User: What chemical problem does this site on the AbrB family transcriptional regulator from Rhizobiaceae pose for an 80-residue minibinder?

Target sequence: MQKQVIEFGGEPVGIVIPDQDRLKFIAVKFHVIDLDEQRFDTPDDVRSAIRDLVRARNAAPSAHV

Starting binder: PPFSGRVVSDQEIAEMYRSYLKSQIKIYRKDKNIPREKLIDFAEFLKQFLEKIKQFKGDFSEVRRLARELLAIVEEKLAA

Here is the predicted structure of the unmutated complex.
């Protein structure tokens, strides 16, 4: 079974594992924990979700990391 | 179709976790002002993490040791 690393800003933040017809995201770093165990169609969908999550947290800097 | 992402082994995954946990141990030992809500959330993350890494093959013994060390630090802060 092939697992792939997902990087953001040049840093590994999680991995994706094949889950039937989709991909399951497993967070490595806590700041992306809201996406943990979620399923996506492609790695690009995962990267987009991470970008949205980071953008939302930067807009609310008092949010937990 | 060929998967275009970078493939990683379970042992490389263990190395990523080990590096992350070491850095988090340093942070949590030094920082005295971590909000209680974050400590509660992070403790739960670590408990779930210890279960989730059972799905990986390879040598995760150091990852488990570091995760347990970090959980102990967080729980000590919560008890204070």
């Amino acid at each position: 079974m092939q697992k792939q690393v997902i990087e953001f800003g040049g840093e590994p933040v999680g991995i994706v594992i094949p889950d039937q017809d989709r991909l399951k995201f497993i967070a490595v770093k806590f700041h992306v924990i809201d996406l943990d165990e979620q399923r996506f169609d492609t790695p690009d969908d995962v990267r987009s979700a991470i970008r949205d999550l980071v953008r939302a947290r930067n807009a609310a800097p008092s949010a937990h990391v | 179709p060929p998967f275009s992402g970078r493939v990683v082994s379970d042992q490389e995954i263990a190395e990523m976790y080990r590096s992350y946990l070491k850095s988090q141990i340093k942070i949590y030992r030094k920082d005295k002002n971590i909000p209680r809500e974050k400590l509660i959330d992070f403790a739960e993350f670590l408990k779930q993490f210890l279960e989730k890494i059972k799905q990986f093959k390879g040598d995760f013994s150091e990852v488990r040791r570091l995760a347990r060390e970090l959980l102990a630090i967080v729980e000590e802060k919560l008890a204070a």

Expert: The binder has to cover greasy side chains, including the target's V5, I15, V28 and F30, while accommodating nearby charges such as K3 and D36 and exposed backbone groups that can hydrogen bond. Every structure and outcome here is computed; none of these binders has been made or assayed. Each variant is compared with the baseline, the best design up to that point.

User: Is F56Q likely to make the binder stickier toward the target?

Expert: No, likely less sticky. The binder's F56, in a loop, rests against the target's K3, I15 and I17. Glutamine probably covers that nonpolar patch poorly, though the variant has no reliable pose to confirm this.

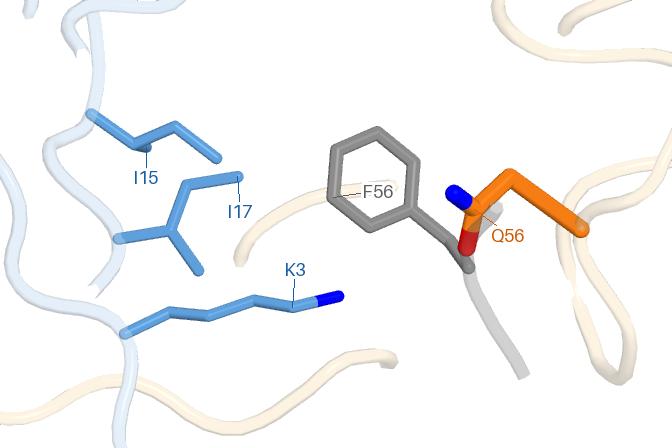
F56Q beside the target's K3, I15 and I17, with the old side chain gray, the new one orange and target residues blue. Each close-up shows one of several predicted models, with close polar atoms joined by dashes; the discussion ignores those that don't recur across predictions.

User: Would ordering P2L give me a better binder?

Expert: No, a predicted equivalent. Proline in the binder's opening loop has no lasting contact. Leucine reaches the target's F8, but that apparently adds too little to displace the baseline.

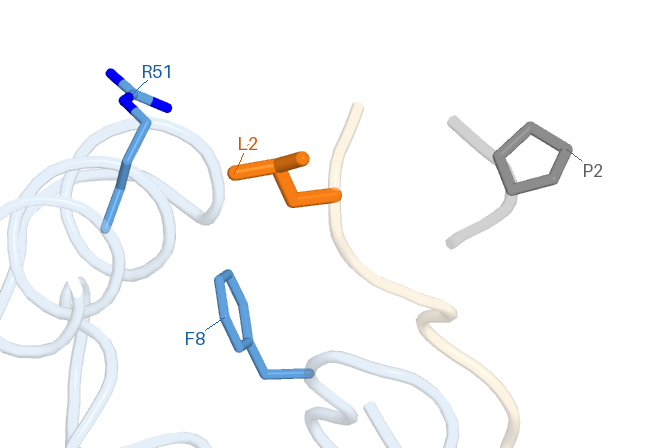
P2L with the target's F8 and R51.

User: Do I13D, Y20I and K52N together leave the target bound more firmly?

Expert: No, far less firmly in the prediction, with no dependable pose. In the baseline's first helix, I13 touches the target's I15, while Y20 lies against the target's K29 and hydrogen bonds to its F30 backbone. The binder's K52, in the second helix, forms a salt bridge with the target's D36. The replacements remove a greasy group, a hydroxyl and a positive charge, and any could matter.

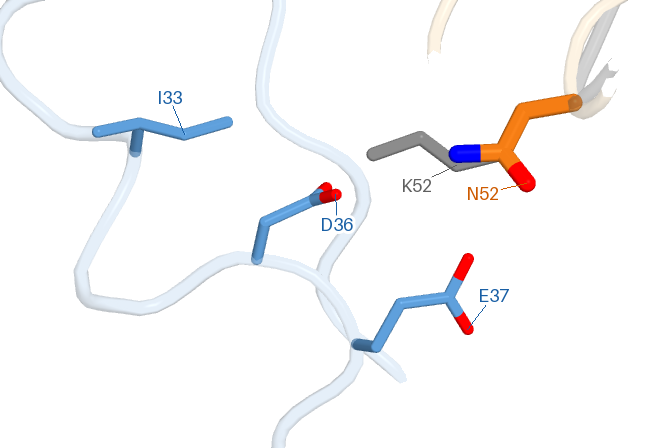
K52N on the baseline pose, with the target's I33, D36 and E37.

User: Is binding impaired by V8W, Y20Q and F42K?

Expert: Yes, it is predicted to be severely impaired. The binder's V8 pairs backbones with the target's K3 and nestles against K3 through V5, where tryptophan may be too bulky. The other replacements put polar groups where the binder's rings meet the target's K29 and F30. No credible pose emerges to separate these effects.

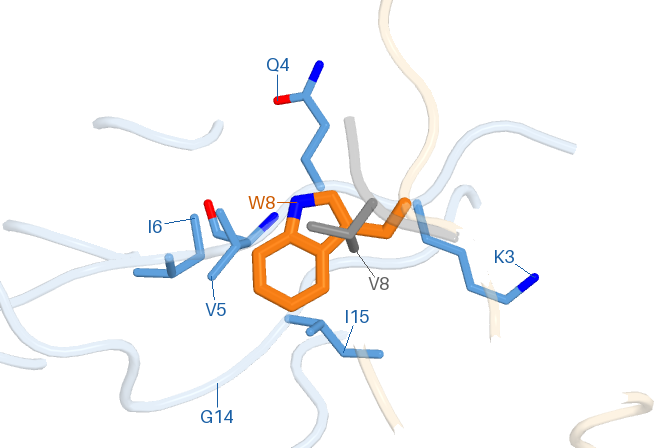
V8W on the baseline pose, with the target's K3, Q4, V5 and I15.

User: Are G5H, E37D and F56G likely to make it stickier?

Expert: No, likely far less sticky, and the placement becomes uncertain. The binder's G5 only grazes the target's Q4, and its E37 has no stable contact. Stripping the ring from binder position 56 is a plausible cause, given F56Q, but is not isolated here.

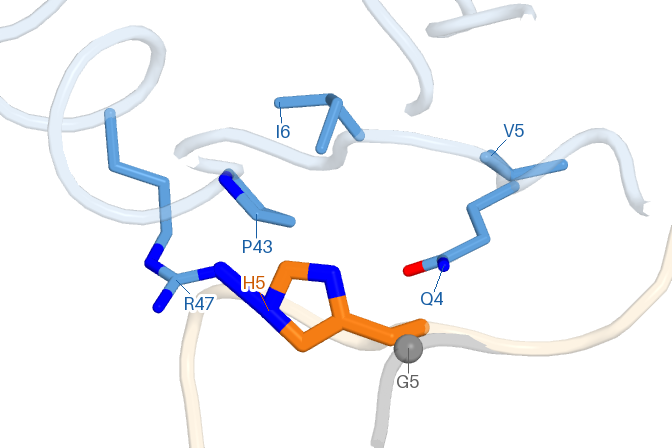
G5H near the target's Q4, V5 and I6.

User: Would K38Q, F42E and F56E give me a better binder?

Expert: No, a much worse one is expected, without a trustworthy pose. The binder's K38 touches the target's V65, while its F42 and F56 cover nonpolar surface. Glutamate is costly to pull out of water, so it probably suits neither ring's place.

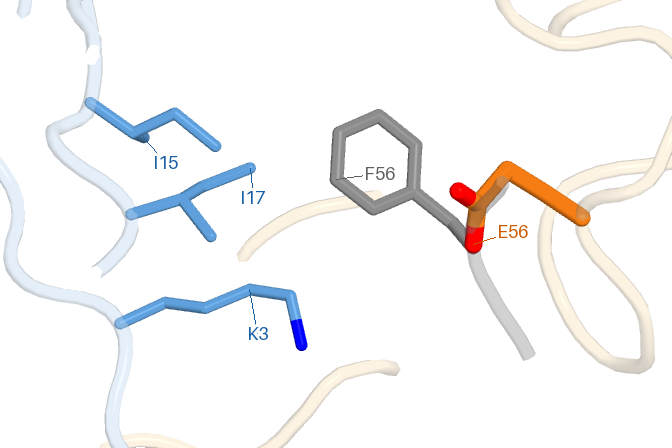
F56E on the baseline pose, with the target's K3, I15 and I17.

User: Does F3E leave the target bound more firmly?

Expert: No, about as firmly, by prediction. F3 in the binder's opening loop has no consistent partner. Glutamate brings a hydrogen bond from its backbone to the target's R47, with no evident benefit, so the baseline stands.

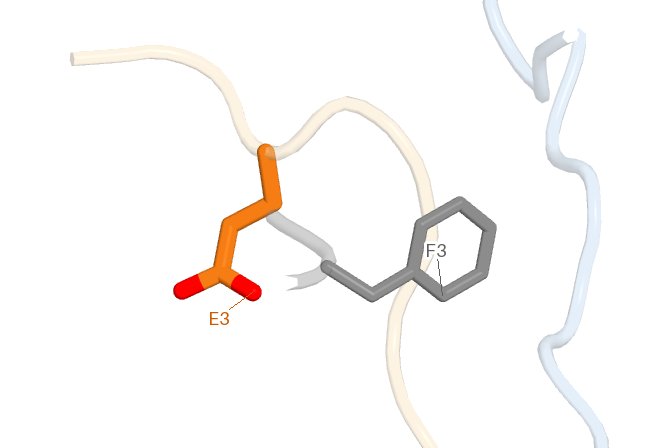
F3E, with no target residue near enough to draw.

User: Is binding impaired by V8I?

Expert: No, modelled binding is preserved, and the baseline keeps valine. Isoleucine, similarly branched and nonpolar, retains the backbone pairing with the target's K3 and the packing along K3 through V5, although the binder's M16 loses touch with the target's V5.

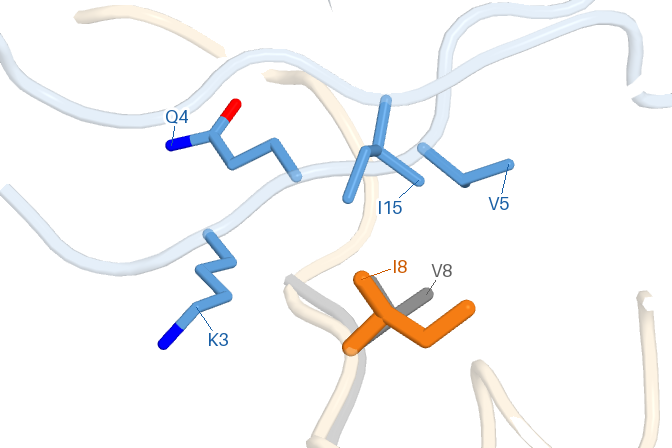
V8I with the target's K3, Q4, V5 and I15.

User: Are R6N, Y17Q and F42M likely to make it stickier?

Expert: No, likely much less sticky, with no convincing pose. The binder's R6 pairs backbones with the target's V5 and forms a salt bridge with E7. Its Y17 covers the target's V28 and hydrogen bonds to the A27 backbone, a double role glutamine may struggle to fill. With the binder's ring against the target's F30 also replaced, the cause stays open.

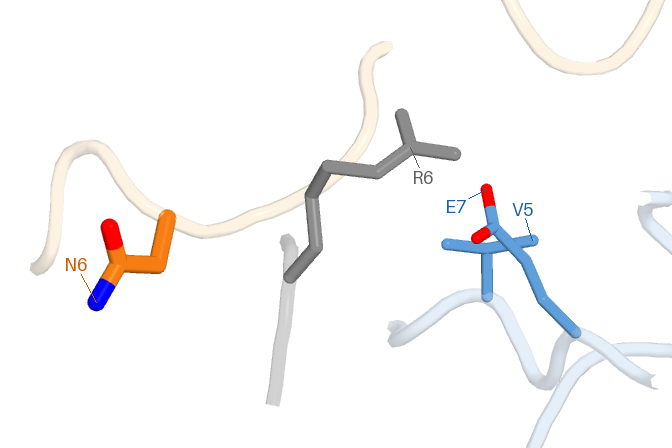
R6N on the baseline pose, with the target's V5 and E7.

User: Would F3Y, Q11D and M16I give me a better binder?

Expert: Yes, a better one is predicted, and it becomes the baseline. The binder's previously unengaged position 3 now lies against the target's F8, R47 and R51. In its first helix, I16 keeps methionine's contacts with the target's V5 and P12 and adds V28. Binder position 11 remains unengaged, and its F56 loses the target's I15. The added packing may explain the gain, but no replacement can be credited alone.

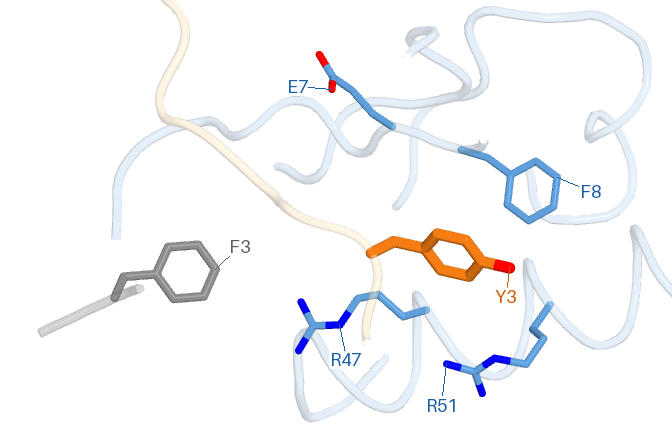
F3Y with the target's E7, F8, R47 and R51.

User: Do P2L, Y3L and F56H leave the target bound more firmly?

Expert: No, far less firmly, as modelled. The binder's L2 touches the target's F8 and pairs backbones with G9, while its L3 keeps tyrosine's partners and adds the target's I50. However, its H56 hydrogen bonds to the target's K3 and abandons I17. The binder's Y17 also loses its bond to the target's A27, and its F45 leaves the target's F30. New peripheral contacts seem not to offset central losses.

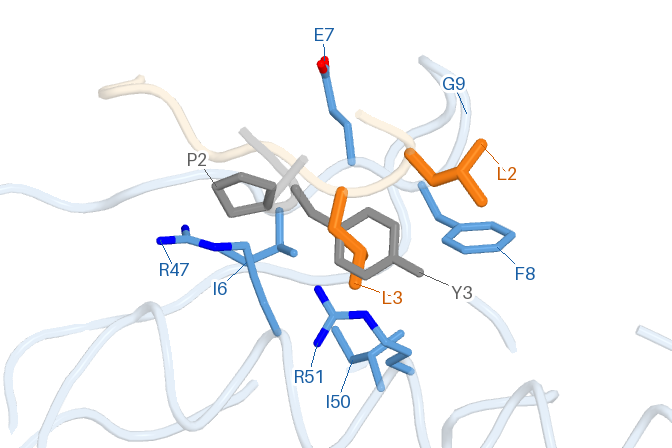
Y3L and P2L with the target's F8, G9, R47, I50 and R51.

User: Is binding impaired by R6E, D41L and F56L?

Expert: Yes, heavily, in the prediction, and no pose is reliable. The binder's E6 would face the like-charged target E7, and its L56 offers less surface to the target's K3 and I17. Either could hurt, as could changing the binder's D41, though it only brushes the target's F30.

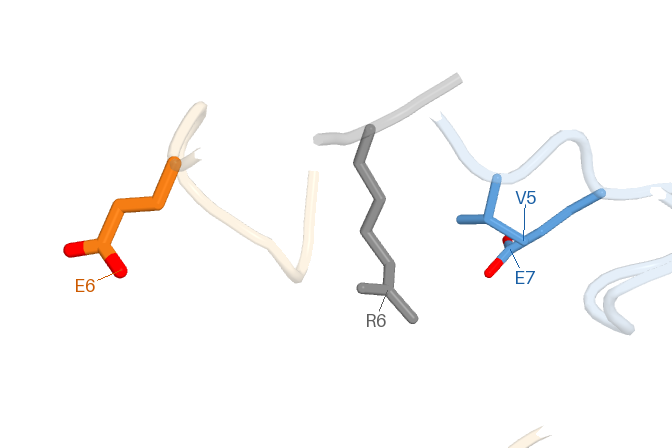
R6E on the baseline pose, with the target's V5 and E7.

User: Is V7I likely to make it stickier?

Expert: No, likely unchanged, so the baseline stays. Either side chain in this binder loop leans on the target's Q2. The binder's Y3 trades the target's R47 for Q4, and its K52 gains a hydrogen bond to the target's A27 backbone, without net benefit.

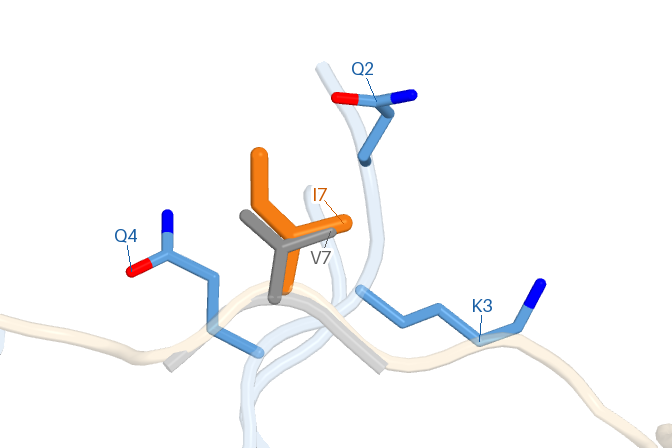
V7I with the target's Q2, K3 and Q4.

User: Would I27F give me a better binder?

Expert: No, an equivalent one is expected, and the baseline is unchanged. I27 in the binder's first helix hardly reaches the target's V65, and phenylalanine finds no steady partner.

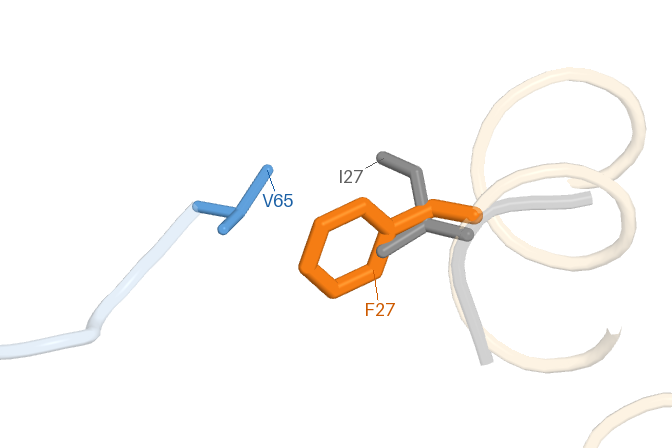
I27F with the target's V65.

User: Does F56W leave the target bound more firmly?

Expert: No, just as firmly, by prediction, so phenylalanine stays. Tryptophan exchanges the target's K3 and I17 for I26, and the binder's K52 gains a salt bridge to the target's E37. A large aromatic ring apparently can serve here in more than one way.

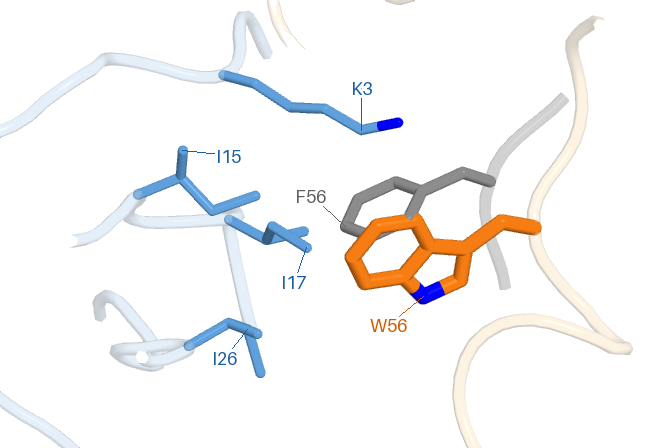
F56W with the target's K3, I15, I17 and I26.

User: Is binding impaired by R6G, V7I and D41G?

Expert: Not at all; predicted binding is enhanced, making this the baseline. The binder's G6 keeps the backbone bond to the target's V5 while giving up arginine's packing and salt bridge, which therefore look dispensable. Its I7 still meets the target's Q2, its G41 only skims the target's F30, and its Y3 loses the target's R47. These contacts do not explain the gain. V7I was neutral alone, hinting at the glycines or the combination.

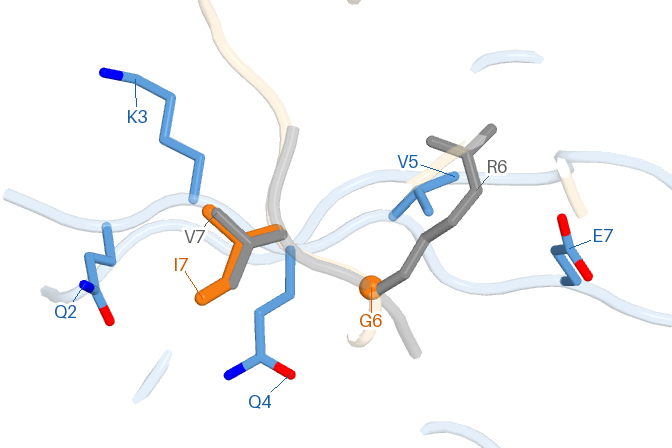
R6G and V7I with the target's Q2, K3, Q4, V5 and E7.

User: Are V8N, Y17K and F56R likely to make it stickier?

Expert: No, likely far less sticky, and the binder docks differently. Its N8 leaves the target's K3 backbone for P18 and D19. Its K17 and R56 leave their nonpolar patches for salt bridges, both to the target's E37 and K17 also to D36. These polar contacts seem poor substitutes for the original packing.

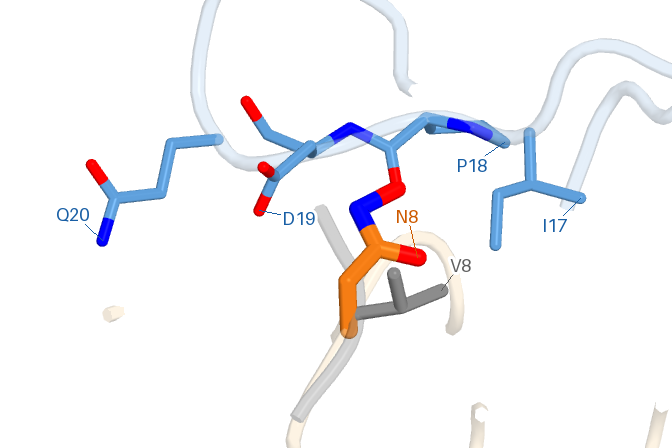
V8N with the target's I17, P18, D19 and Q20.

User: Would F42V give me a better binder?

Expert: Yes, a better one by prediction, and it is the new baseline. Valine in the binder's second helix still touches the target's F30, and now the binder's Y20 and Q24 pack there too. Its Y17 shifts packing from the target's I15 to A27, and its K52 loses packing against the target's D36. The smaller side chain may let the first helix settle around the target's ring.

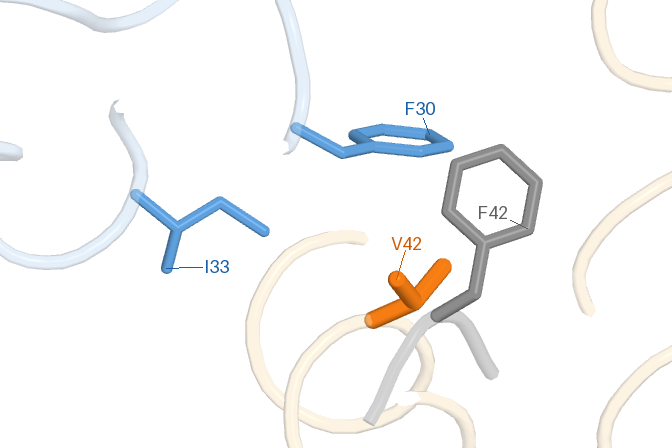
F42V with the target's F30 and I33.

User: Do V42F, Q55M and L78I leave the target bound more firmly?

Expert: No, less firmly, as computed. The binder's M55 rests on the target's I26, which glutamine only grazed, and position 78 in its third helix stays uninvolved. Restored phenylalanine still meets the target's F30, but the binder's Y20 and Q24 stop packing there, and its Y17 shifts back. That reversal supports the crowding explanation, although the other replacements may contribute.

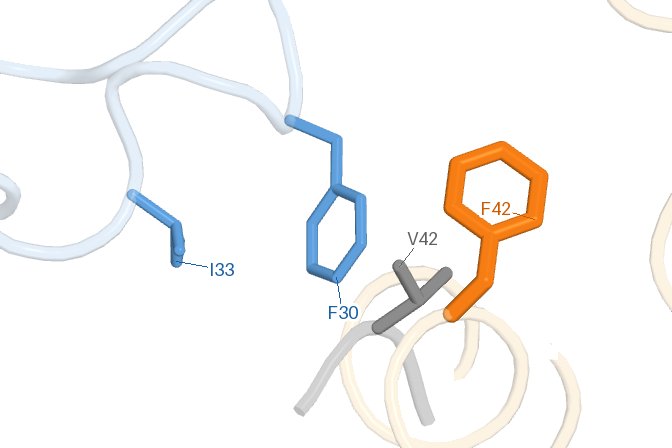
V42F with the target's F30 and I33.

User: Which design is best overall?

Expert: The one carrying F3Y, R6G, V7I, Q11D, M16I, D41G and F42V. It is predicted to bind far better than the start, with a confidently modelled interface.

Final binder: PPYSGGIVSDDEIAEIYRSYLKSQIKIYRKDKNIPREKLIGVAEFLKQFLEKIKQFKGDFSEVRRLARELLAIVEEKLAA

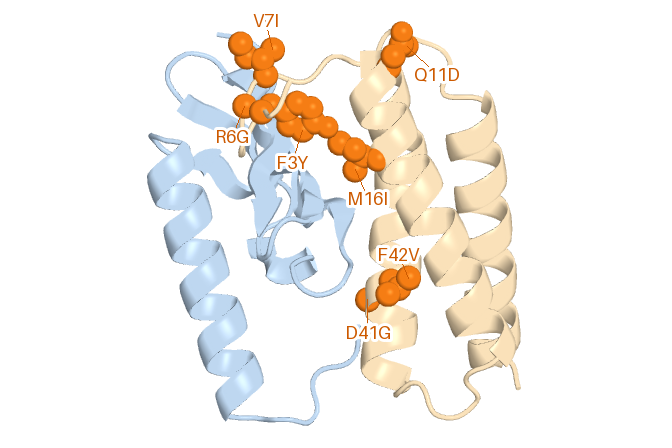
The final complex, with the target pale blue, the binder pale orange and side chains changed from the start as orange spheres.

User: What does this target want from a binder?

Expert: The predictions favor backbone pairing from binder positions 6 and 8 to the target's V5 and K3, with valine or isoleucine at 8 and no need for arginine at 6. They favor a large aromatic at binder position 56, near the target's I17 and I26, and compact valine at 42, apparently leaving room for the binder's Y20, Q24, Y28, F45 and L70 around the target's F30.

Less directly, they support nonpolar side chains at binder positions 13 and 16, and tyrosines at 17 and 20 that both pack and hydrogen bond to target backbone. The binder's D10 complements the target's K3, and its K52 the target's D36 and E37, though neither was changed alone.

They argue against polar or charged replacements at binder positions 8, 17, 20, 42 and 56, mostly on evidence from combined changes, and against counting on extra peripheral contacts to make up for lost central packing.